Interviewer: How does a nanobody grip a site on the minor tail protein where greasy side chains lie among lysines and arginines?

The target is: MAYQKSYRTVVPLEPGTDRDVALWLVRESFERKAEGDALVLVEFAHRDVDAADLPPKAEKQLGRPLTDFEFVEYTGVGRRAEAV

The starting binder is: AVQLQASGGGFVQPGGSLRLSCAASGFTVRRSIMGWFRQAPGKEREFVSAINFFLGIPYYADSVKGRFTISRDNSKNTVYLQMNSLRAEDTATYYCARGYFFDLFADNYEDDVDVWGQGTQVTVSS

Predicted structure:
Amino acid sequence: MAYQKSYRTVVPLEPGTDRDVALWLVRESFERKAEGDALVLVEFAHRDVDAADLPPKAEKQLGRPLTDFEFVEYTGVGRRAEAV
Amino acid sequence: AVQLQASGGGFVQPGGSLRLSCAASGFTVRRSIMGWFRQAPGKEREFVSAINFFLGIPYYADSVKGRFTISRDNSKNTVYLQMNSLRAEDTATYYCARGYFFDLFADNYEDDVDVWGQGTQVTVSS
């Protein structure tokens, strides 16, 4: 049953970033990835992530203190398109 | 067709600078997540830098932080990698890529690439 895949990313946002724009961009990226997997994105959700819950490498990768950012986790589910 | 064409490689002495260019066609870089990778002979291709151009937050591999800068020119639909303070270990073929999201916490950033460009050679030697 390889009909479904989950997608996940955590995105650092500058304070004041338009959250609706960020949401739309990440959704578009998940849709492209689902399409590449021959799936259709059928679920998409997000939640804020506490910086304390991030992997140790996060601050190193960003090169700035984690307190400079707000973190949002985006998740999605791709599923096979219905037959026509 | 979606294509990426990297250029600007060359020979440079240690401590020198180069700017790589990556011209995109078939999509606009303005809303894209773009990255640079490199591969030295006999080594696996490794992540160098990425940016979500709409959100504006660049990411860099530890080995290049403070020396390399990723940027774009929307009017030319082109991504750049400014490489300063070059070292012998920066010698590699450099590839431009479009990605899905280049998750900071992924173990392998290559899984996020959907389009690879042709490589451009950078050689740093005395």

Designer: It has to bury nonpolar surface while leaving charged groups with partners or water. The structures and binding effects here are computed and would need experimental confirmation. Numbering is sequential along each chain, not by an antibody scheme.

Interviewer: In the binder's CDR3 loop, D114 forms a salt bridge with target R32. Does D114K loosen the hold?

Designer: Yes, the predicted hold is weaker, and the mutant cannot be placed reliably. Lysine probably turns an attraction into repulsion. The starting binder remains the template, meaning the best design so far.

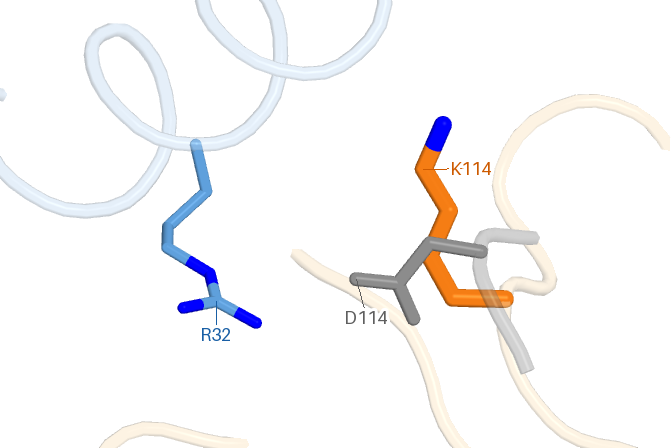
D114K near target R32, with the old side chain gray, the new one orange and the target blue. Only one of the repeated predictions is pictured each time, with dashes for its possible hydrogen bonds; the text follows the consensus of the predictions, so the two can differ.

Interviewer: Binder S32 in CDR1 has no steady contact, and G99 in CDR3 grazes target R32. Explain what S32Y/G99L does.

Designer: It enhances predicted binding and becomes the template. Y32 rests against target R32, while L99 finds no steady partner. Elsewhere, binder F102 gains a backbone hydrogen bond to target T9. The tyrosine may add packing and the leucine may shape the loop, but their shares cannot be separated.

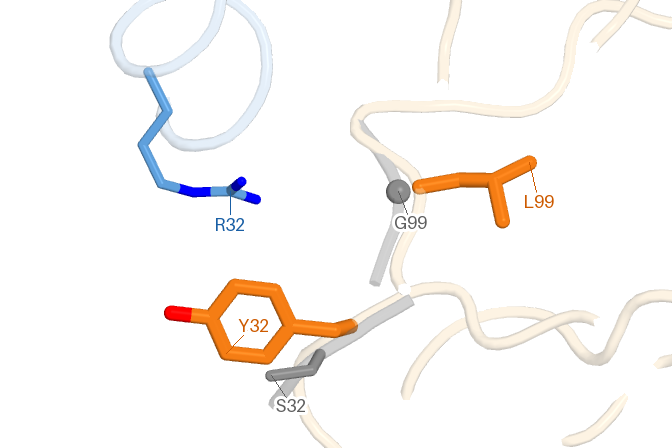
S32Y/G99L beside target R32.

Interviewer: P58 in CDR2 brushes target Q61 and L62, and F102 in CDR3 has that bond to T9. Is P58Q/F102Q worse than the template?

Designer: Yes, it is predicted to be far worse, with no dependable bound arrangement. Losing either proline's rigidity or phenylalanine's bulk could unsettle the loops.

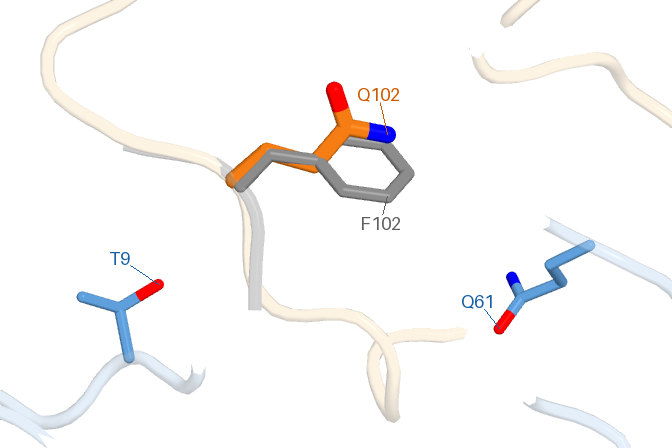
F102Q with target T9 and Q61.

Interviewer: Y100 in CDR3 lies against target R32 and K33, and its backbone hydrogen-bonds to S29. What's the likely effect of Y100L?

Designer: Likely a loss in binding. Leucine still meets R32 and K33, but the S29 bond is absent. A broad ring probably covers those long helical side chains better.

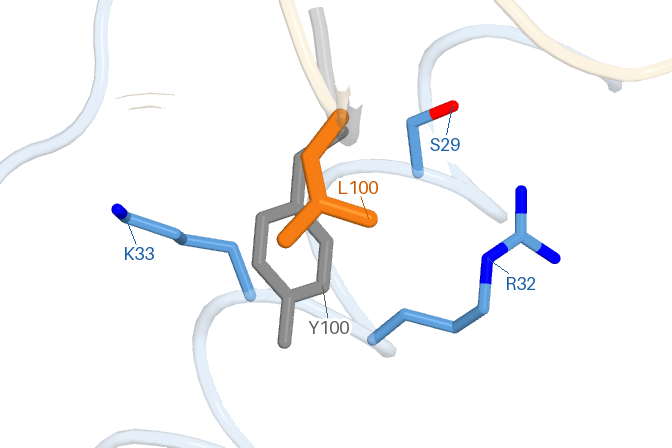
Y100L with target S29, R32 and K33.

Interviewer: R31 in CDR1 touches target W24 and forms a salt bridge with E28. Would R31Y/Y100L, which also replaces that ring, help or hurt?

Designer: Hurt, and badly, in the prediction. No reliable complex emerges. Since Y100L alone costs less, R31Y seems to add damage, perhaps by removing the charge pair.

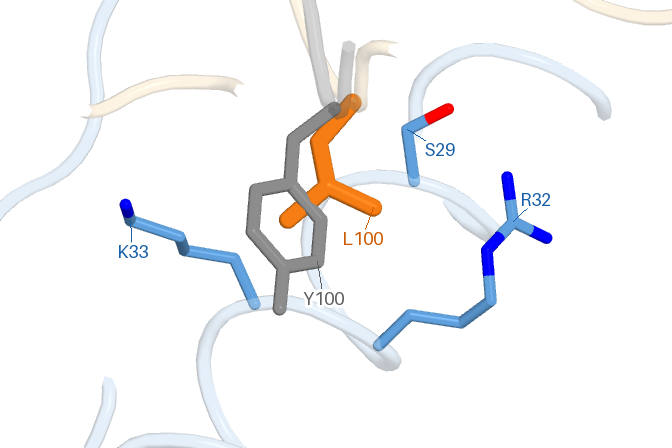
The Y100L swap of R31Y/Y100L, with target S29, R32 and K33.

Interviewer: F101 in CDR3 nestles against target T9, F30 and K33, while D114 pairs with target R32. Does F101L/D114Y weaken the hold?

Designer: Yes, the computed hold drops sharply. L101 reaches target T9, S29 and F30 but not K33, and Y114 has no lasting contact. Binder R31 and Y32 lose contacts too. The missing ring and the broken salt bridge may both matter.

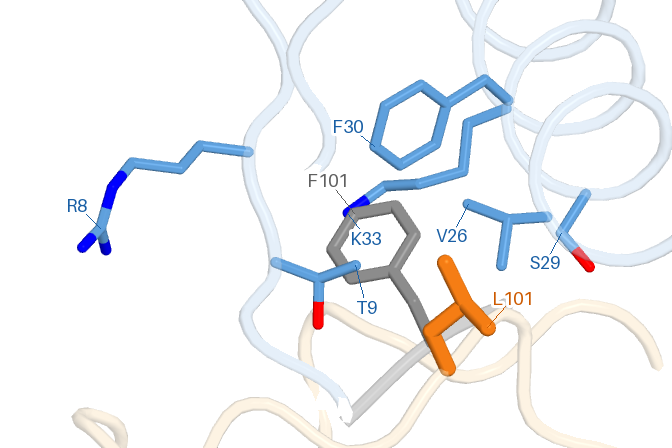
F101L among target T9, S29, F30 and K33.

Interviewer: Y109 in CDR3 hydrogen-bonds to target K57 and Q61. Explain what Y109W does.

Designer: It impairs modelled binding. Tryptophan leans on Q61 but makes neither bond, suggesting that this polar spot suits a hydroxyl better than a larger ring.

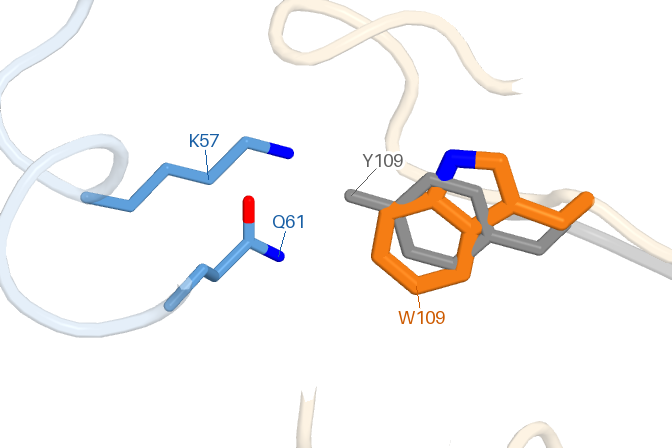
Y109W with target K57 and Q61.

Interviewer: I57 in CDR2 contacts target P12 and F69, and L104 in CDR3 contacts target V10 and F71. Is I57V/L104K worse than the template?

Designer: Yes, far worse by prediction. V57 only skims target E14 and R64. K104 lies against target Q61 and L62 instead, hydrogen-bonding to Q61. Both swaps give up nonpolar packing, which the new bonds apparently cannot repay.

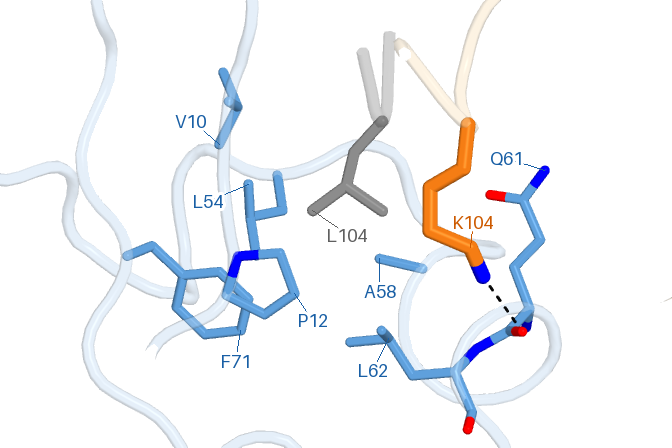
L104K among target V10, Q61, L62 and F71.

Interviewer: R98 in CDR3 sits near the like charge of target R32, which binder Y100 covers along with K33. What's the likely effect of R98H/Y100G?

Designer: Likely a large loss, and the binder's placement becomes uncertain. Histidine might ease the repulsion, but glycine removes the ring and loosens the backbone, which could outweigh any relief.

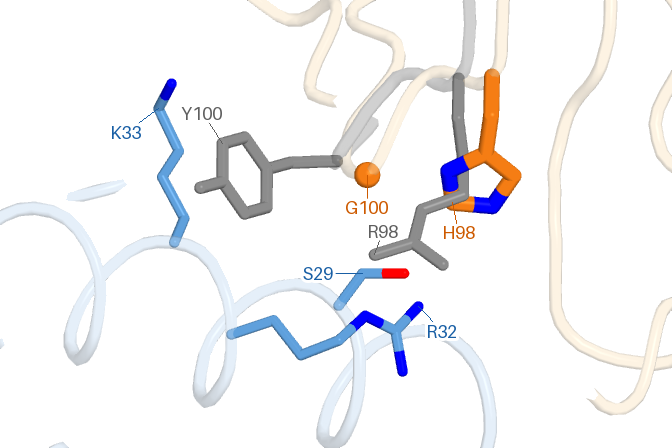
R98H/Y100G with target S29, R32 and K33.

Interviewer: Would Y100E, replacing the ring against target R32 and K33 with an acid, help or hurt?

Designer: It is expected to hurt. E100 keeps the S29 bond and forms a salt bridge with target R32, but leaves K33. Binder D114 loses its own bridge to that arginine, so the mutant seems to trade one charge pair for another while sacrificing packing.

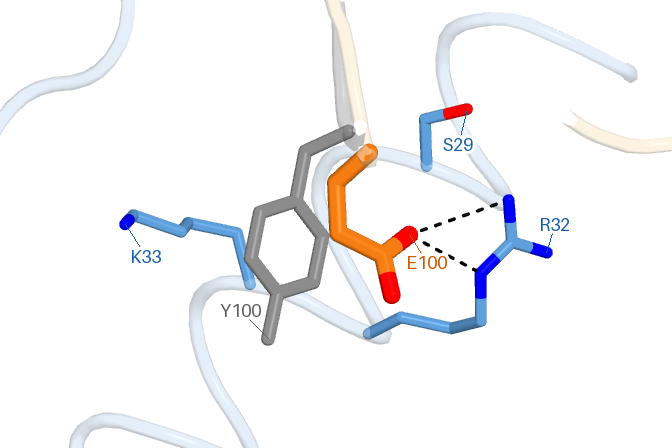
Y100E with target S29, R32 and K33.

Interviewer: Y100 sits on that helix, and L104 on target V10 and F71. Does Y100L/L104F reduce the hold?

Designer: Yes, the predicted hold is reduced. L100 keeps the tyrosine's partners, here including S29, and F104 adds target K57, A58 and Q61. However, binder D103 loses its hydrogen bond to target V10, and D114 its salt bridge. Y100L is unfavorable alone, so the phenylalanine's own effect is unclear.

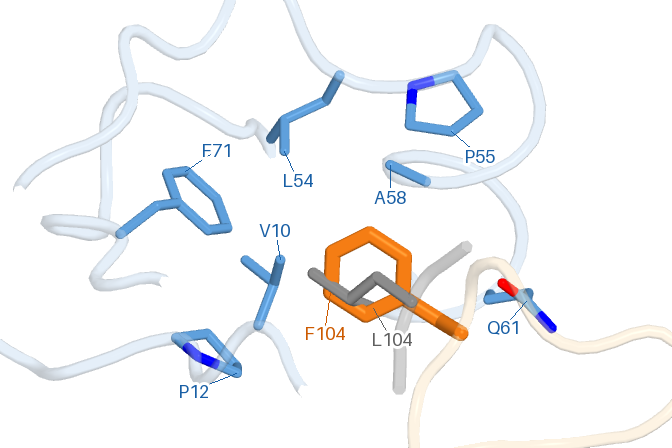
L104F among target V10, A58, Q61 and F71.

Interviewer: F105 in CDR3 presses against target R8, V10, L54 and P55. Explain what F105G does.

Designer: It enhances computed binding, and this mutant becomes the template. The ring's contacts go, but the G105 backbone bonds to target Q61. Binder F102 now touches Q61 too, L104 reaches target A58, and the D103 backbone bonds to target T9. Glycine's small size and flexibility may let its neighbors settle closer.

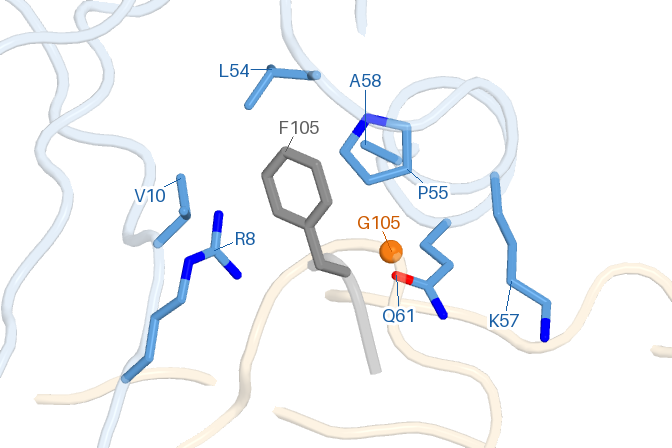
F105G with target R8, V10, L54, P55 and Q61.

Interviewer: With G105 bonded to target Q61 and Y100 still against target R32 and K33, is Y100L/G105N worse than the template?

Designer: Yes, much worse in the model, with no trustworthy placement. The drop exceeds that of Y100L on the earlier template, so asparagine may disturb a loop shape that glycine allows.

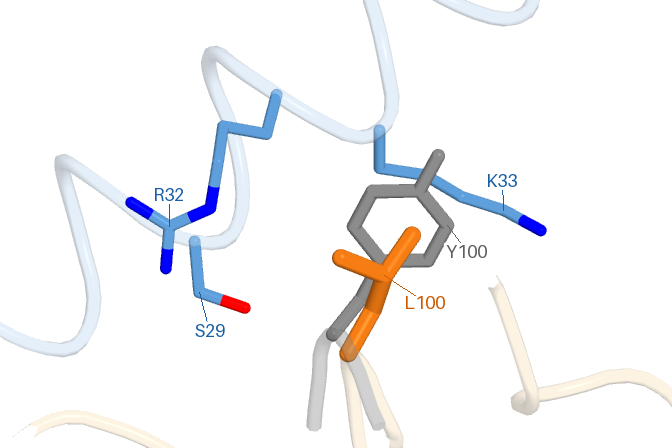
The Y100L swap of Y100L/G105N, with target S29, R32 and K33.

Interviewer: Near the bond from G105 to target Q61, binder D107 forms a salt bridge with target K57. What's the likely effect of G105F/D107W?

Designer: Likely a heavy loss. F105 regains its former partners, W107 rests on Q61 without the bridge, and binder F102 loses its contact with Q61. Undoing the favorable glycine swap probably explains part of it, and removing the acid may add more.

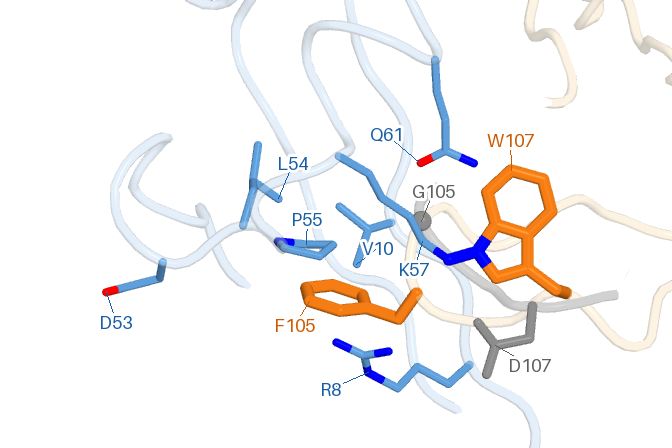
G105F/D107W with target R8, V10, L54, P55, K57 and Q61.

Interviewer: Binder Y32 lies against target R32, and P58 lightly touches target Q61 and L62. Would Y32R/P58T help or hurt?

Designer: Help, by a large predicted margin, making this the template. Binder R32 now sits near the like charge of target R32, and T58 still only grazes Q61 and L62. Some packing disappears, including binder R31 on target W24. The contacts don't explain the gain, and neither swap can be credited alone.

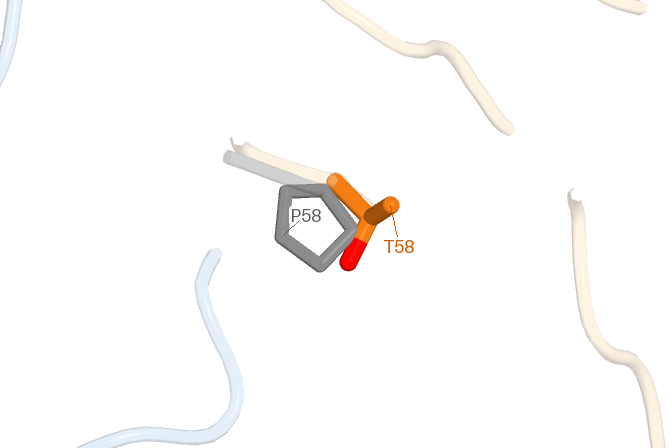
P58T, with no target residue close enough to be drawn.

Interviewer: Binder R31 now rests on target L25, while Y100 still meets target S29, R32 and K33. Does R31Q/Y100R loosen the hold?

Designer: Yes, the modelled hold is far weaker. Q31 has no steady partner, although R100 keeps the tyrosine's. Binder D103 loses its salt bridge to target R8 and its backbone bond to T9. Extra positive charge against a basic helix may displace CDR3, though R31Q could also contribute.

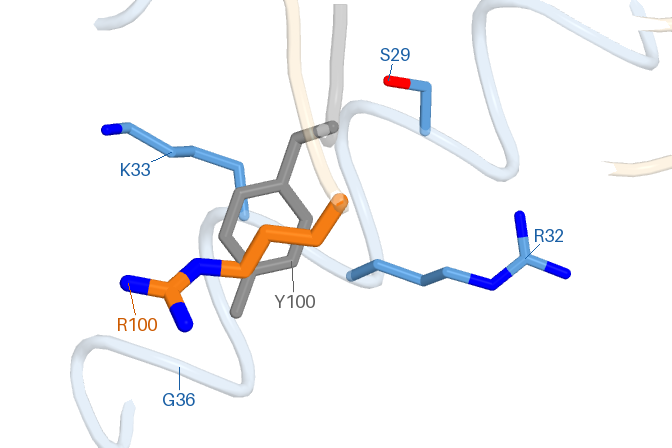
Y100R with target S29, R32 and K33.

Interviewer: Which design comes out best overall?

Designer: The one carrying S32R/P58T/G99L/F105G relative to the start. It is predicted to bind far better, and its interface is modelled with confidence.

Its sequence is: AVQLQASGGGFVQPGGSLRLSCAASGFTVRRRIMGWFRQAPGKEREFVSAINFFLGITYYADSVKGRFTISRDNSKNTVYLQMNSLRAEDTATYYCARLYFFDLGADNYEDDVDVWGQGTQVTVSS

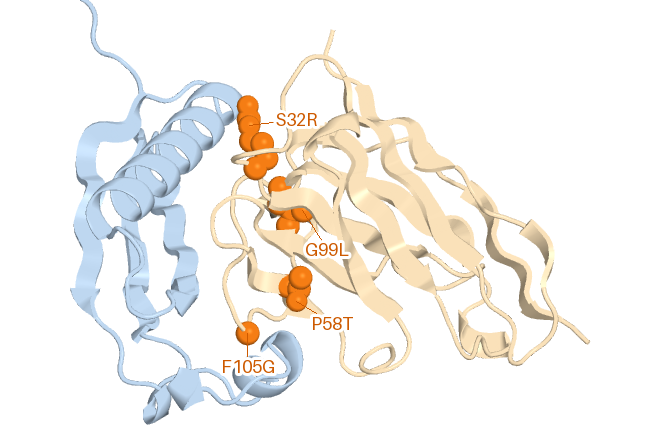
The final complex, with the target pale blue, the binder pale orange and the side chains that differ from the start as orange spheres.

Interviewer: What does this target want from a binder?

Designer: The predictions favor a CDR3 with aromatic Y100 and F101 against the target helix bearing R32 and K33, and a nonpolar residue at binder 104 against target V10 and F71. They favor glycine at 105, in a loop whose preceding backbone bonds to the target strand at T9 and V10. Acidic D103 and D107 pair with target R8 and K57, and Y109 hydrogen-bonds to target Q61. In CDR2, F54, L55, I57 and Y59 supply nonpolar packing. Binder R32 and T58 are favored as a pair, for unclear reasons.

The predictions argue against leucine or glutamate at binder 100, phenylalanine at 105, tryptophan at 109 and lysine at 114. Lysine at 104 and replacements of binder R31 also look unfavorable, though that evidence comes from combined swaps. Overall, they seem to favor a well-seated loop over extra bulk in any one side chain.